The target was a DUF3597 domain-containing protein from Sphingomonas.

Target sequence: MSNPNSSEDSSFQHDANPRPDAQGQAALLLIESLIHSLIDNGALTKAQAIEAIESASEVKEESASENKESKTVLRRSLALLEQMQISIESKEGRYDTA

Starting antibody Fv, numbered sequentially along each chain: VH: QVQLQESGPGLVKPSETLSLTCTVSGFDVEYRSRHWVRQAPGKGLEWLGVIDTEENTYYNTPFTSRLTISVDTSKNQFSLKLSSVTAADTAVYYCARSKLTYFDHWGQGTLVTVSS VL: EIVLTQSPDFQSVTPKEKVTITCRASQSVVSFLHWYQQKPDQSPKLLIKHASRLHSGIPSRFSGSGSGTDFTLTINSLEAEDAATYYCQQSRSYPWTFGQGTKLEIK

Co-folded model of the target and the binder:
């Protein structure tokens, strides 16, 4: 059984609209830059990158329930993953083959 | 298991307000964008609008003056209000969520008839 | 507003045949184009996301292709349960729009 709400309010109560912390911001920028570079040099297809992001989103939803993660942190994390996927999906590229 | 279920009156009089609620289970409504889509009898699908996870709303052009989409996270619900309805608003109304800009889950739909 | 035009509007088909449905956008949607199946008295069901990616649980006889303005849904070896109306939907820009639908019936 999931533990539905013991941590849901701690981040929300103190952090109504949080920005990612410095480590998180740096990690997101680096990963997005790396994905774009790999797509540009042909080492990764756009489809592969998007599948990885979809998988991360699903894992995040599952682990947040199990780990009593704040609802605010989960909501923001999923939104950031979606923004990254939209950025990659908008990329025009000849490497979009599976 | 993600589920969405529409509820509300099936009959609405012209000039009144059509009001529907979508009750969500299997995920917290605040984590994905929430949409309303309708389908007039024998016709295609029509996107009405969305309320995103930051509670910004975007409405299809013909509905901007009549449509309100809102969310109640404490009840895990979101709602549609369409004012000043006419017979042209008779349709099956679907609630849906989007994930990465596609609709991955839909409600079963509810027919709303606008008639005197 | 981006208009999506599907072809054909209607097709009567024999089981085991290959079926091709096209969707043309009035301006580029890049790959923000998705396909749905709707059976009578049911809600739509996602088949293909982002032009060519098969959604989880959808049979491999379904496939999608295209980018920009011209998109195709293909059903290899049609099954009787594939009788339905098929819609394309774009999410490149608001308002999001659907094609007018393509109805497939079994002969």

All structures and binding outcomes here were computed, not measured.

## Trial 1: light-chain R53L

Light-chain R53L made for a worse predicted binder. This CDR-L2 arginine had rested against target I50 and formed salt bridges with target E54 and E89. Leucine cannot pair with those acids, which may have been the cost, but the variant could not be placed reliably. The starting design remained the running best.

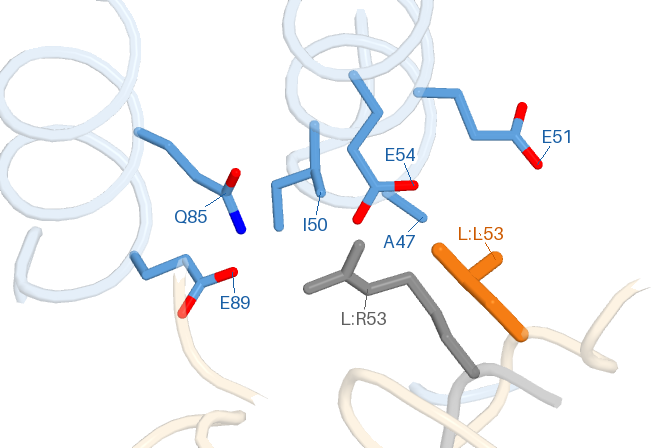
Light-chain R53L near target I50, E54 and E89, with the old side chain gray, the new one orange and target residues blue. The close-ups each come from a single predicted structure, whose polar contacts are dashed; the text goes by what most predictions agree on, which may be fewer bonds.

## Trial 2: light-chain S31T

The light-chain S31T variant roughly tied with the running best on predicted affinity. Threonine kept a hydroxyl in CDR-L1, and the hydrogen bond to target E89 survived. The pose shifted, adding a backbone hydrogen bond between heavy-chain T53 and target R75 and a salt bridge between heavy-chain E54 and target R76, without evident benefit. The substitution was not kept.

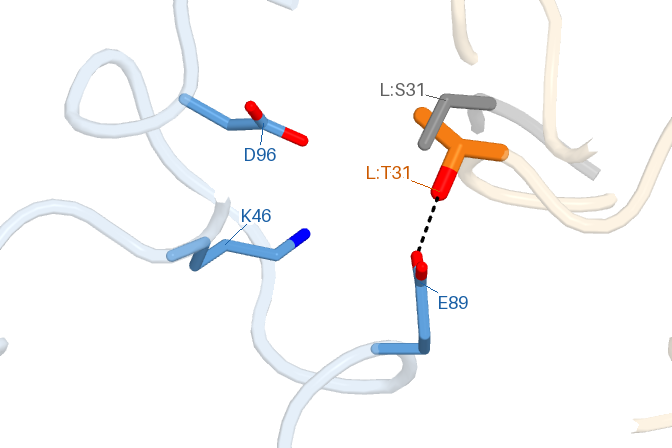
Light-chain S31T near target K46, E89 and D96.

## Trial 3: heavy-chain R34G + light-chain Y94N

Heavy-chain R34G + light-chain Y94N weakened predicted affinity and was dropped. Neither original residue, in CDR-H1 and CDR-L3 respectively, had touched the target consistently, and the new pose was uncertain, so contacts did not explain the loss. Removing large side chains may have deprived the loops of support.

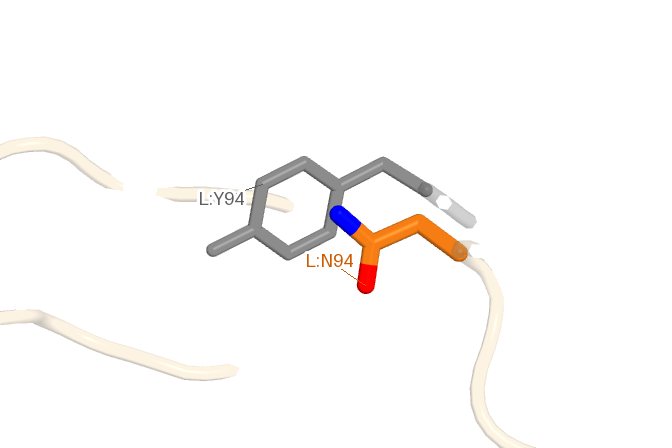
Light-chain Y94N, with no target residue close enough to draw.

## Trial 4: heavy-chain L100M + light-chain S31T

With heavy-chain L100M + light-chain S31T, the running best was far outperformed in predicted binding. The CDR-H3 leucine had lain against target E54, E82 and Q85. Methionine kept the Q85 contact and the backbone hydrogen bond to E82, and reached target I50. Light-chain T31 still bonded to target E89.

As the pose shifted, heavy-chain K99 replaced light-chain R53 as the salt-bridge partner of target E54. Heavy-chain T53 gained a backbone hydrogen bond to target R75, and heavy-chain Y31 left target K71. Since S31T alone had tied, the longer, flexible methionine probably drove the gain, possibly with help from threonine. Both substitutions were carried forward.

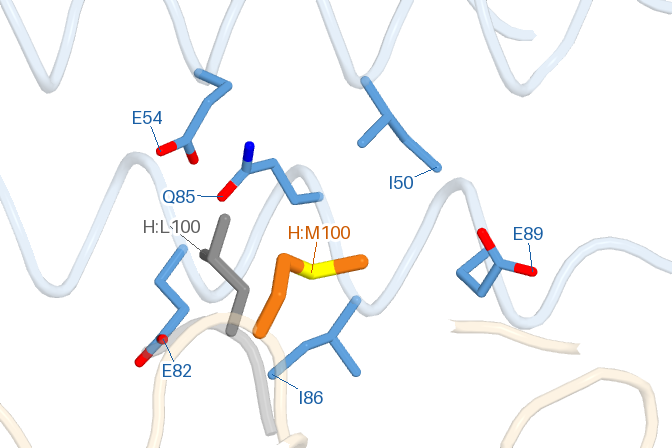
Heavy-chain L100M near target I50, E54, E82 and Q85.

## Trial 5: heavy-chain T53D + M100F

Heavy-chain T53D + M100F gave a far worse predicted binder and was discarded. In CDR-H2, T53 had held target R75 through packing and a backbone hydrogen bond, while M100 had touched target I50 and Q85. An aspartate might have seemed a natural partner for the arginine, but no dependable pose emerged, and this pair alone could not separate the two effects.

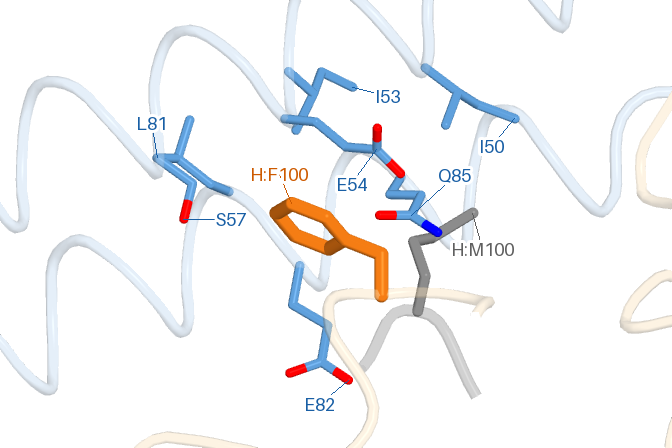
Heavy-chain M100F near target I50, I53, E82 and Q85.

## Trial 6: heavy-chain E30D + light-chain H50R

The heavy-chain E30D + light-chain H50R variant drew about level on computed affinity. The CDR-H1 glutamate had lain along target K71 and R75, whereas the shorter aspartate only grazed R75. The CDR-L2 arginine kept histidine's packing against target E89, added a salt bridge to it and reached target I50. Light-chain R53 lost its own bridge to E89 in the shifted pose, so one arginine apparently just replaced another. Neither substitution was kept.

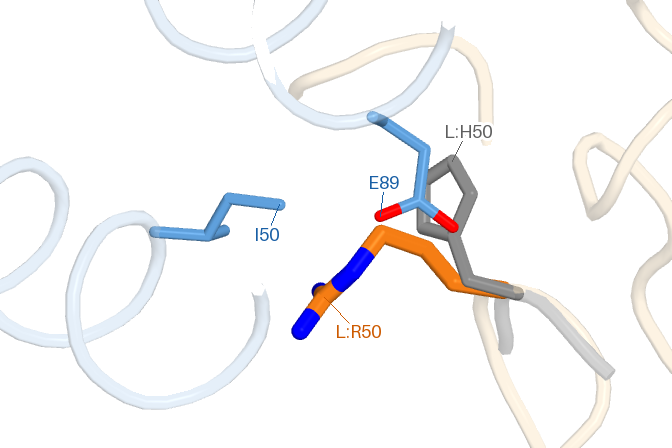
Light-chain H50R beside target I50 and E89.

## Trial 7: heavy-chain E30D + T53S

Heavy-chain E30D + T53S sharply reduced predicted affinity, and the running best stood. Both original residues had leaned on target R75, and both replacements were smaller. Trimming them together may have left too little surface against that arginine's long side chain, although the pose was too uncertain to confirm this.

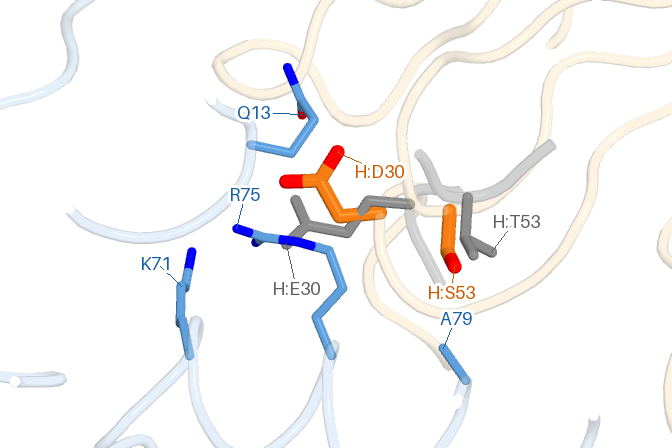
Heavy-chain T53S and E30D near target K71, R75 and A79.

## Trial 8: heavy-chain E54Y

Set against heavy-chain E54Y, the running best remained the better predicted binder. This CDR-H2 glutamate had formed salt bridges with target R75 and R76. Tyrosine instead settled against target A79, and the shifted pose returned heavy-chain Y31 to target K71. The added packing apparently did not repay the loss of charge pairing on this basic patch.

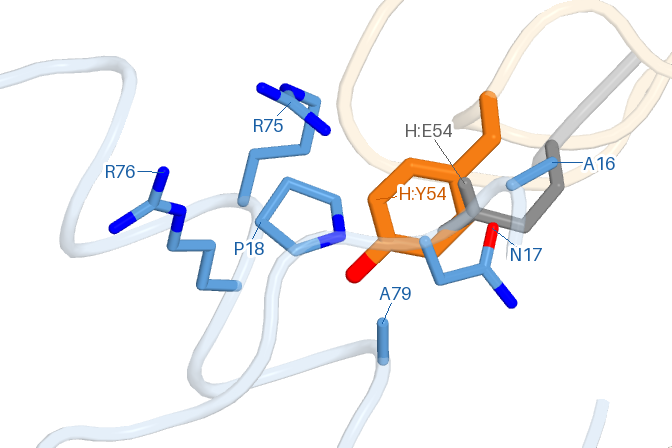
Heavy-chain E54Y near target N17, R75, R76 and A79.

## Trial 9: heavy-chain Y31D

Heavy-chain Y31D made for a far worse modelled binder and was rejected. The CDR-H1 tyrosine had covered target L74, R75 and L78. No reliable pose was found for the variant, but a small, charged aspartate would probably be a poor cover for those leucines, even with an arginine nearby.

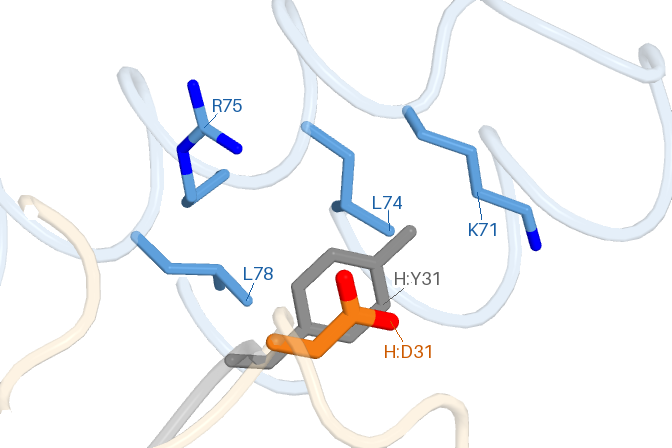
Heavy-chain Y31D near target K71, L74, R75 and L78.

## Trial 10: heavy-chain E30D + light-chain T31S

The heavy-chain E30D + light-chain T31S variant lost on predicted affinity and was dropped. Aspartate again gave up target K71 and only brushed R75, while serine preserved the hydrogen bond to target E89. In the shifted pose, heavy-chain R32 bonded to target S57, and target E54 switched from heavy-chain K99 back to light-chain R53. Thinner packing was a plausible cause, but neither substitution could be blamed alone.

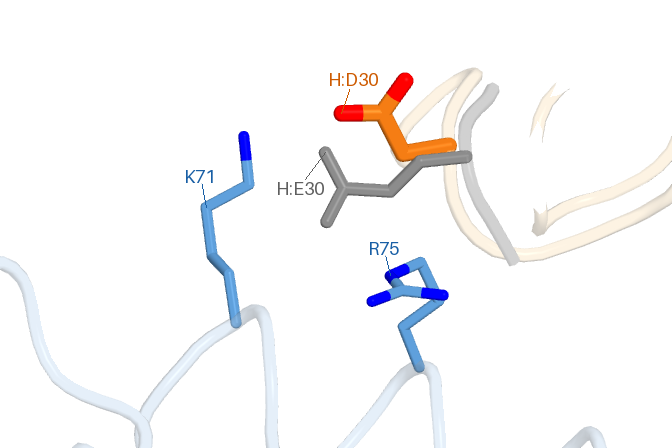
Heavy-chain E30D beside target K71 and R75.

## Trial 11: heavy-chain E30F + M100F

Heavy-chain E30F + M100F left predicted affinity about where it was. F30 kept the contacts with target K71 and R75 and added T72. F100 gave up target I50 but lay against E54, S57, E82 and Q85, with its backbone hydrogen bond intact.

Elsewhere in the heavy chain, Y31 regained target K71, R32 bonded to target S57, and K99 traded target E54 for E61. The pair was not kept, but phenylalanine evidently could fit at position 100, casting suspicion on T53D in trial 5.

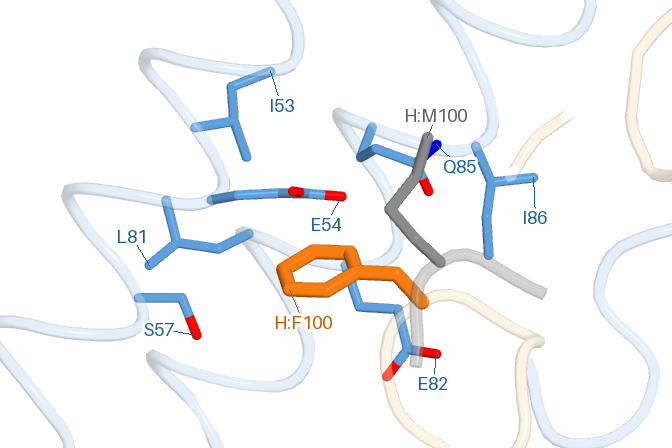
Heavy-chain M100F near target E54, S57, E82 and Q85.

## Trial 12: heavy-chain Y31L + M100F

With heavy-chain Y31L + M100F, the running best was overtaken in predicted binding. L31 kept target L74 and R75 but released L78, which heavy-chain R32 took up while also bonding to target S57. F100 made the same contacts as in trial 11 and also reached target I53.

The shifted pose brought heavy-chain D28 against target K71 and drew heavy-chain E30 off target R75. Salt bridges from heavy-chain K99 to target E54 and from light-chain R53 to target E89 disappeared. The smaller residue at 31 may have let the ring seat better between the target helices, though neither substitution was tested alone. Both were carried forward.

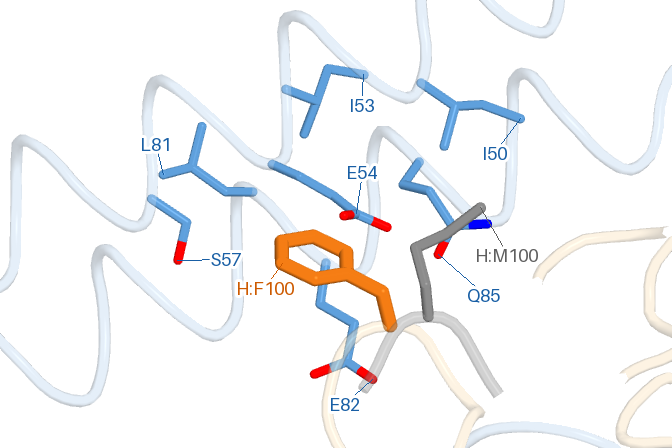
Heavy-chain M100F near target I53, E54, S57, E82 and Q85.

## Trial 13: heavy-chain Y58D + F100W

Heavy-chain Y58D + F100W produced a far worse predicted binder and was discarded. Position 58, in CDR-H2, had no lasting target contact before or after. Tryptophan kept most of phenylalanine's contacts but lost target I53. As the pose moved, heavy-chain R32 left target L78, heavy-chain T101 lost its backbone hydrogen bond to target E82, and heavy-chain Y102 stopped packing against target E54. The indole may have been too bulky, although the aspartate could also have unsettled its own loop.

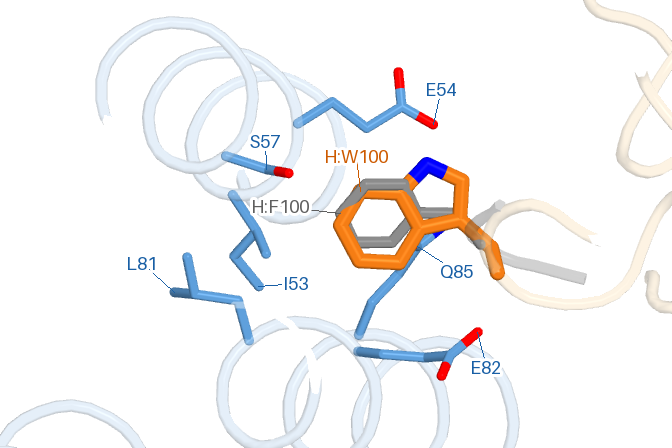
Heavy-chain F100W near target I53, E54, S57 and E82.

## Trial 14: light-chain F32Y

The light-chain F32Y variant lost heavily on computed affinity and was not kept. The CDR-L1 phenylalanine had nestled against target I86, E89 and S90. Tyrosine hydrogen-bonded to the I86 backbone but retained packing only with E89.

The pose shifted, separating heavy-chain T101 from target E82 and I86, and light-chain S28 from target E92. New contacts from heavy-chain K99 to target E58 and from light-chain H50 to target I50 and Q85 did not compensate. Making room for the hydroxyl seemed to disrupt a close nonpolar fit.

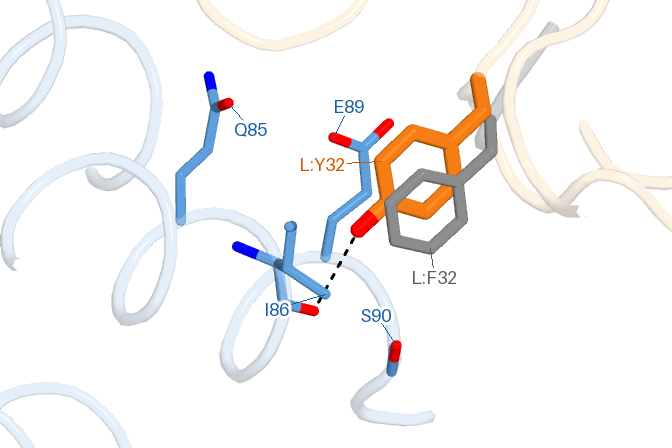
Light-chain F32Y near target Q85, I86, E89 and S90.

## Trial 15: heavy-chain Y58F

Heavy-chain Y58F left modelled affinity essentially unchanged and was not adopted. Neither ring engaged the target steadily, so the hydroxyl appeared dispensable. Light-chain F32 lost its backbone hydrogen bond to target E89 at no obvious cost.

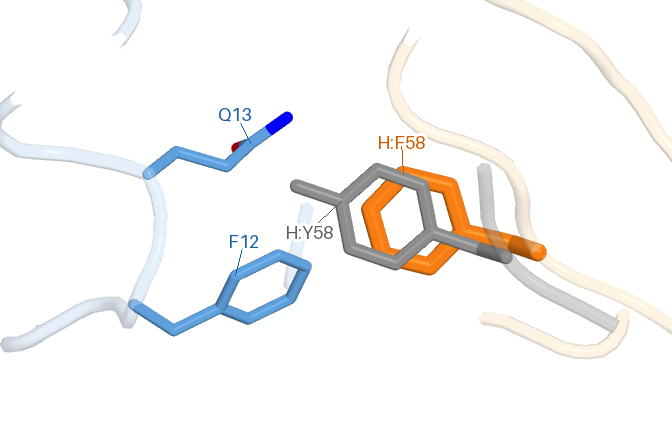
Heavy-chain Y58F near target F12 and Q13.

## Trial 16: light-chain R53L

With light-chain R53L, the running best was surpassed in predicted binding. Arginine had touched target E51 and formed a salt bridge with target E54. Leucine lay against target I50 and E51, and light-chain H50 also gained I50, while light-chain F32 lost its backbone bond to target E89.

The same substitution had hurt in trial 1, when the arginine also paired with target E89 and covered I50. With those roles already gone, nonpolar packing around I50 probably outweighed the remaining bridge. The substitution was carried forward.

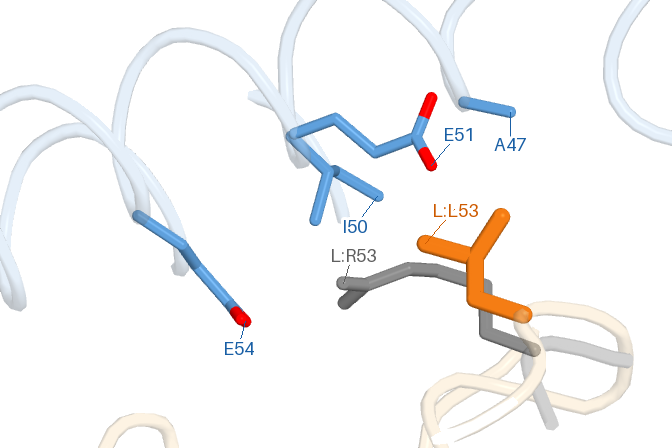
Light-chain R53L near target A47, I50, E51 and E54.

## Trial 17: heavy-chain F100N + light-chain F32Y

Heavy-chain F100N + light-chain F32Y made for a far worse predicted binder, with no trustworthy pose, and was dropped. A small, polar asparagine replaced the ring that had spanned target I53, E54, S57, E82 and Q85. That probably hurt, but the tyrosine near target I86 had been very damaging alone, so asparagine's share was unknown.

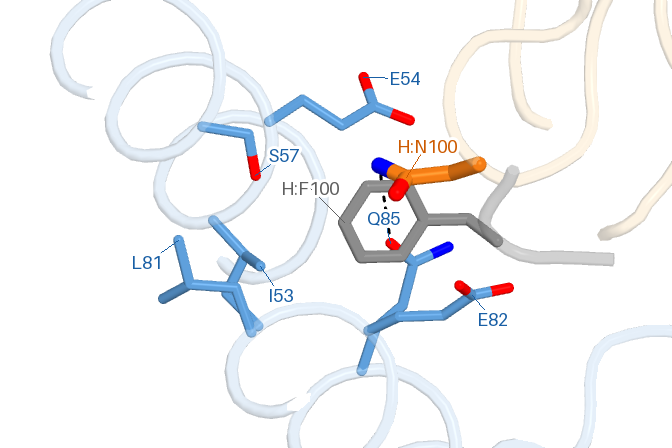
Heavy-chain F100N near target I53, S57, E82 and Q85.

## What the predictions favored

The overall best came from trial 16 and was predicted to bind far better than the start. It carried heavy-chain Y31L + L100F and light-chain S31T + R53L.

Final sequence: VH: QVQLQESGPGLVKPSETLSLTCTVSGFDVELRSRHWVRQAPGKGLEWLGVIDTEENTYYNTPFTSRLTISVDTSKNQFSLKLSSVTAADTAVYYCARSKFTYFDHWGQGTLVTVSS VL: EIVLTQSPDFQSVTPKEKVTITCRASQSVVTFLHWYQQKPDQSPKLLIKHASLLHSGIPSRFSGSGSGTDFTLTINSLEAEDAATYYCQQSRSYPWTFGQGTKLEIK

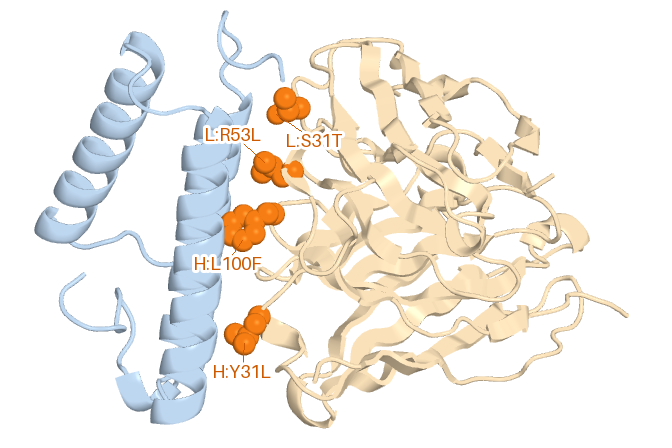
The whole final complex, with the target pale blue, the binder pale orange and side chains that differ from the start as orange spheres.

The predictions favored well-fitted nonpolar side chains on the target helices, flanked by complementary charges. Heavy-chain 100 did best as phenylalanine against target I53, E54, S57, E82 and Q85, when paired with leucine at heavy-chain 31 over target L74 and R75. Light-chain 32 favored phenylalanine against target I86, alongside heavy-chain T101. Light-chain 53 favored leucine near target I50, but only in the later setting, where arginine no longer paired with target E89.

Around this core, the favored design matched heavy-chain D28 with target K71, heavy-chain R32 with target E61, and light-chain K49 with target E54. It held threonines at heavy-chain 53 and light-chain 31, facing target R75 and E89 respectively, and kept glutamate rather than tyrosine at heavy-chain 54.

The clearest things to avoid were aspartate at heavy-chain 31 and tyrosine at light-chain 32. The predictions also disfavored tryptophan or asparagine at heavy-chain 100, aspartate or serine at heavy-chain 53, and shrinking heavy-chain R34 and light-chain Y94, though that evidence came only from paired substitutions.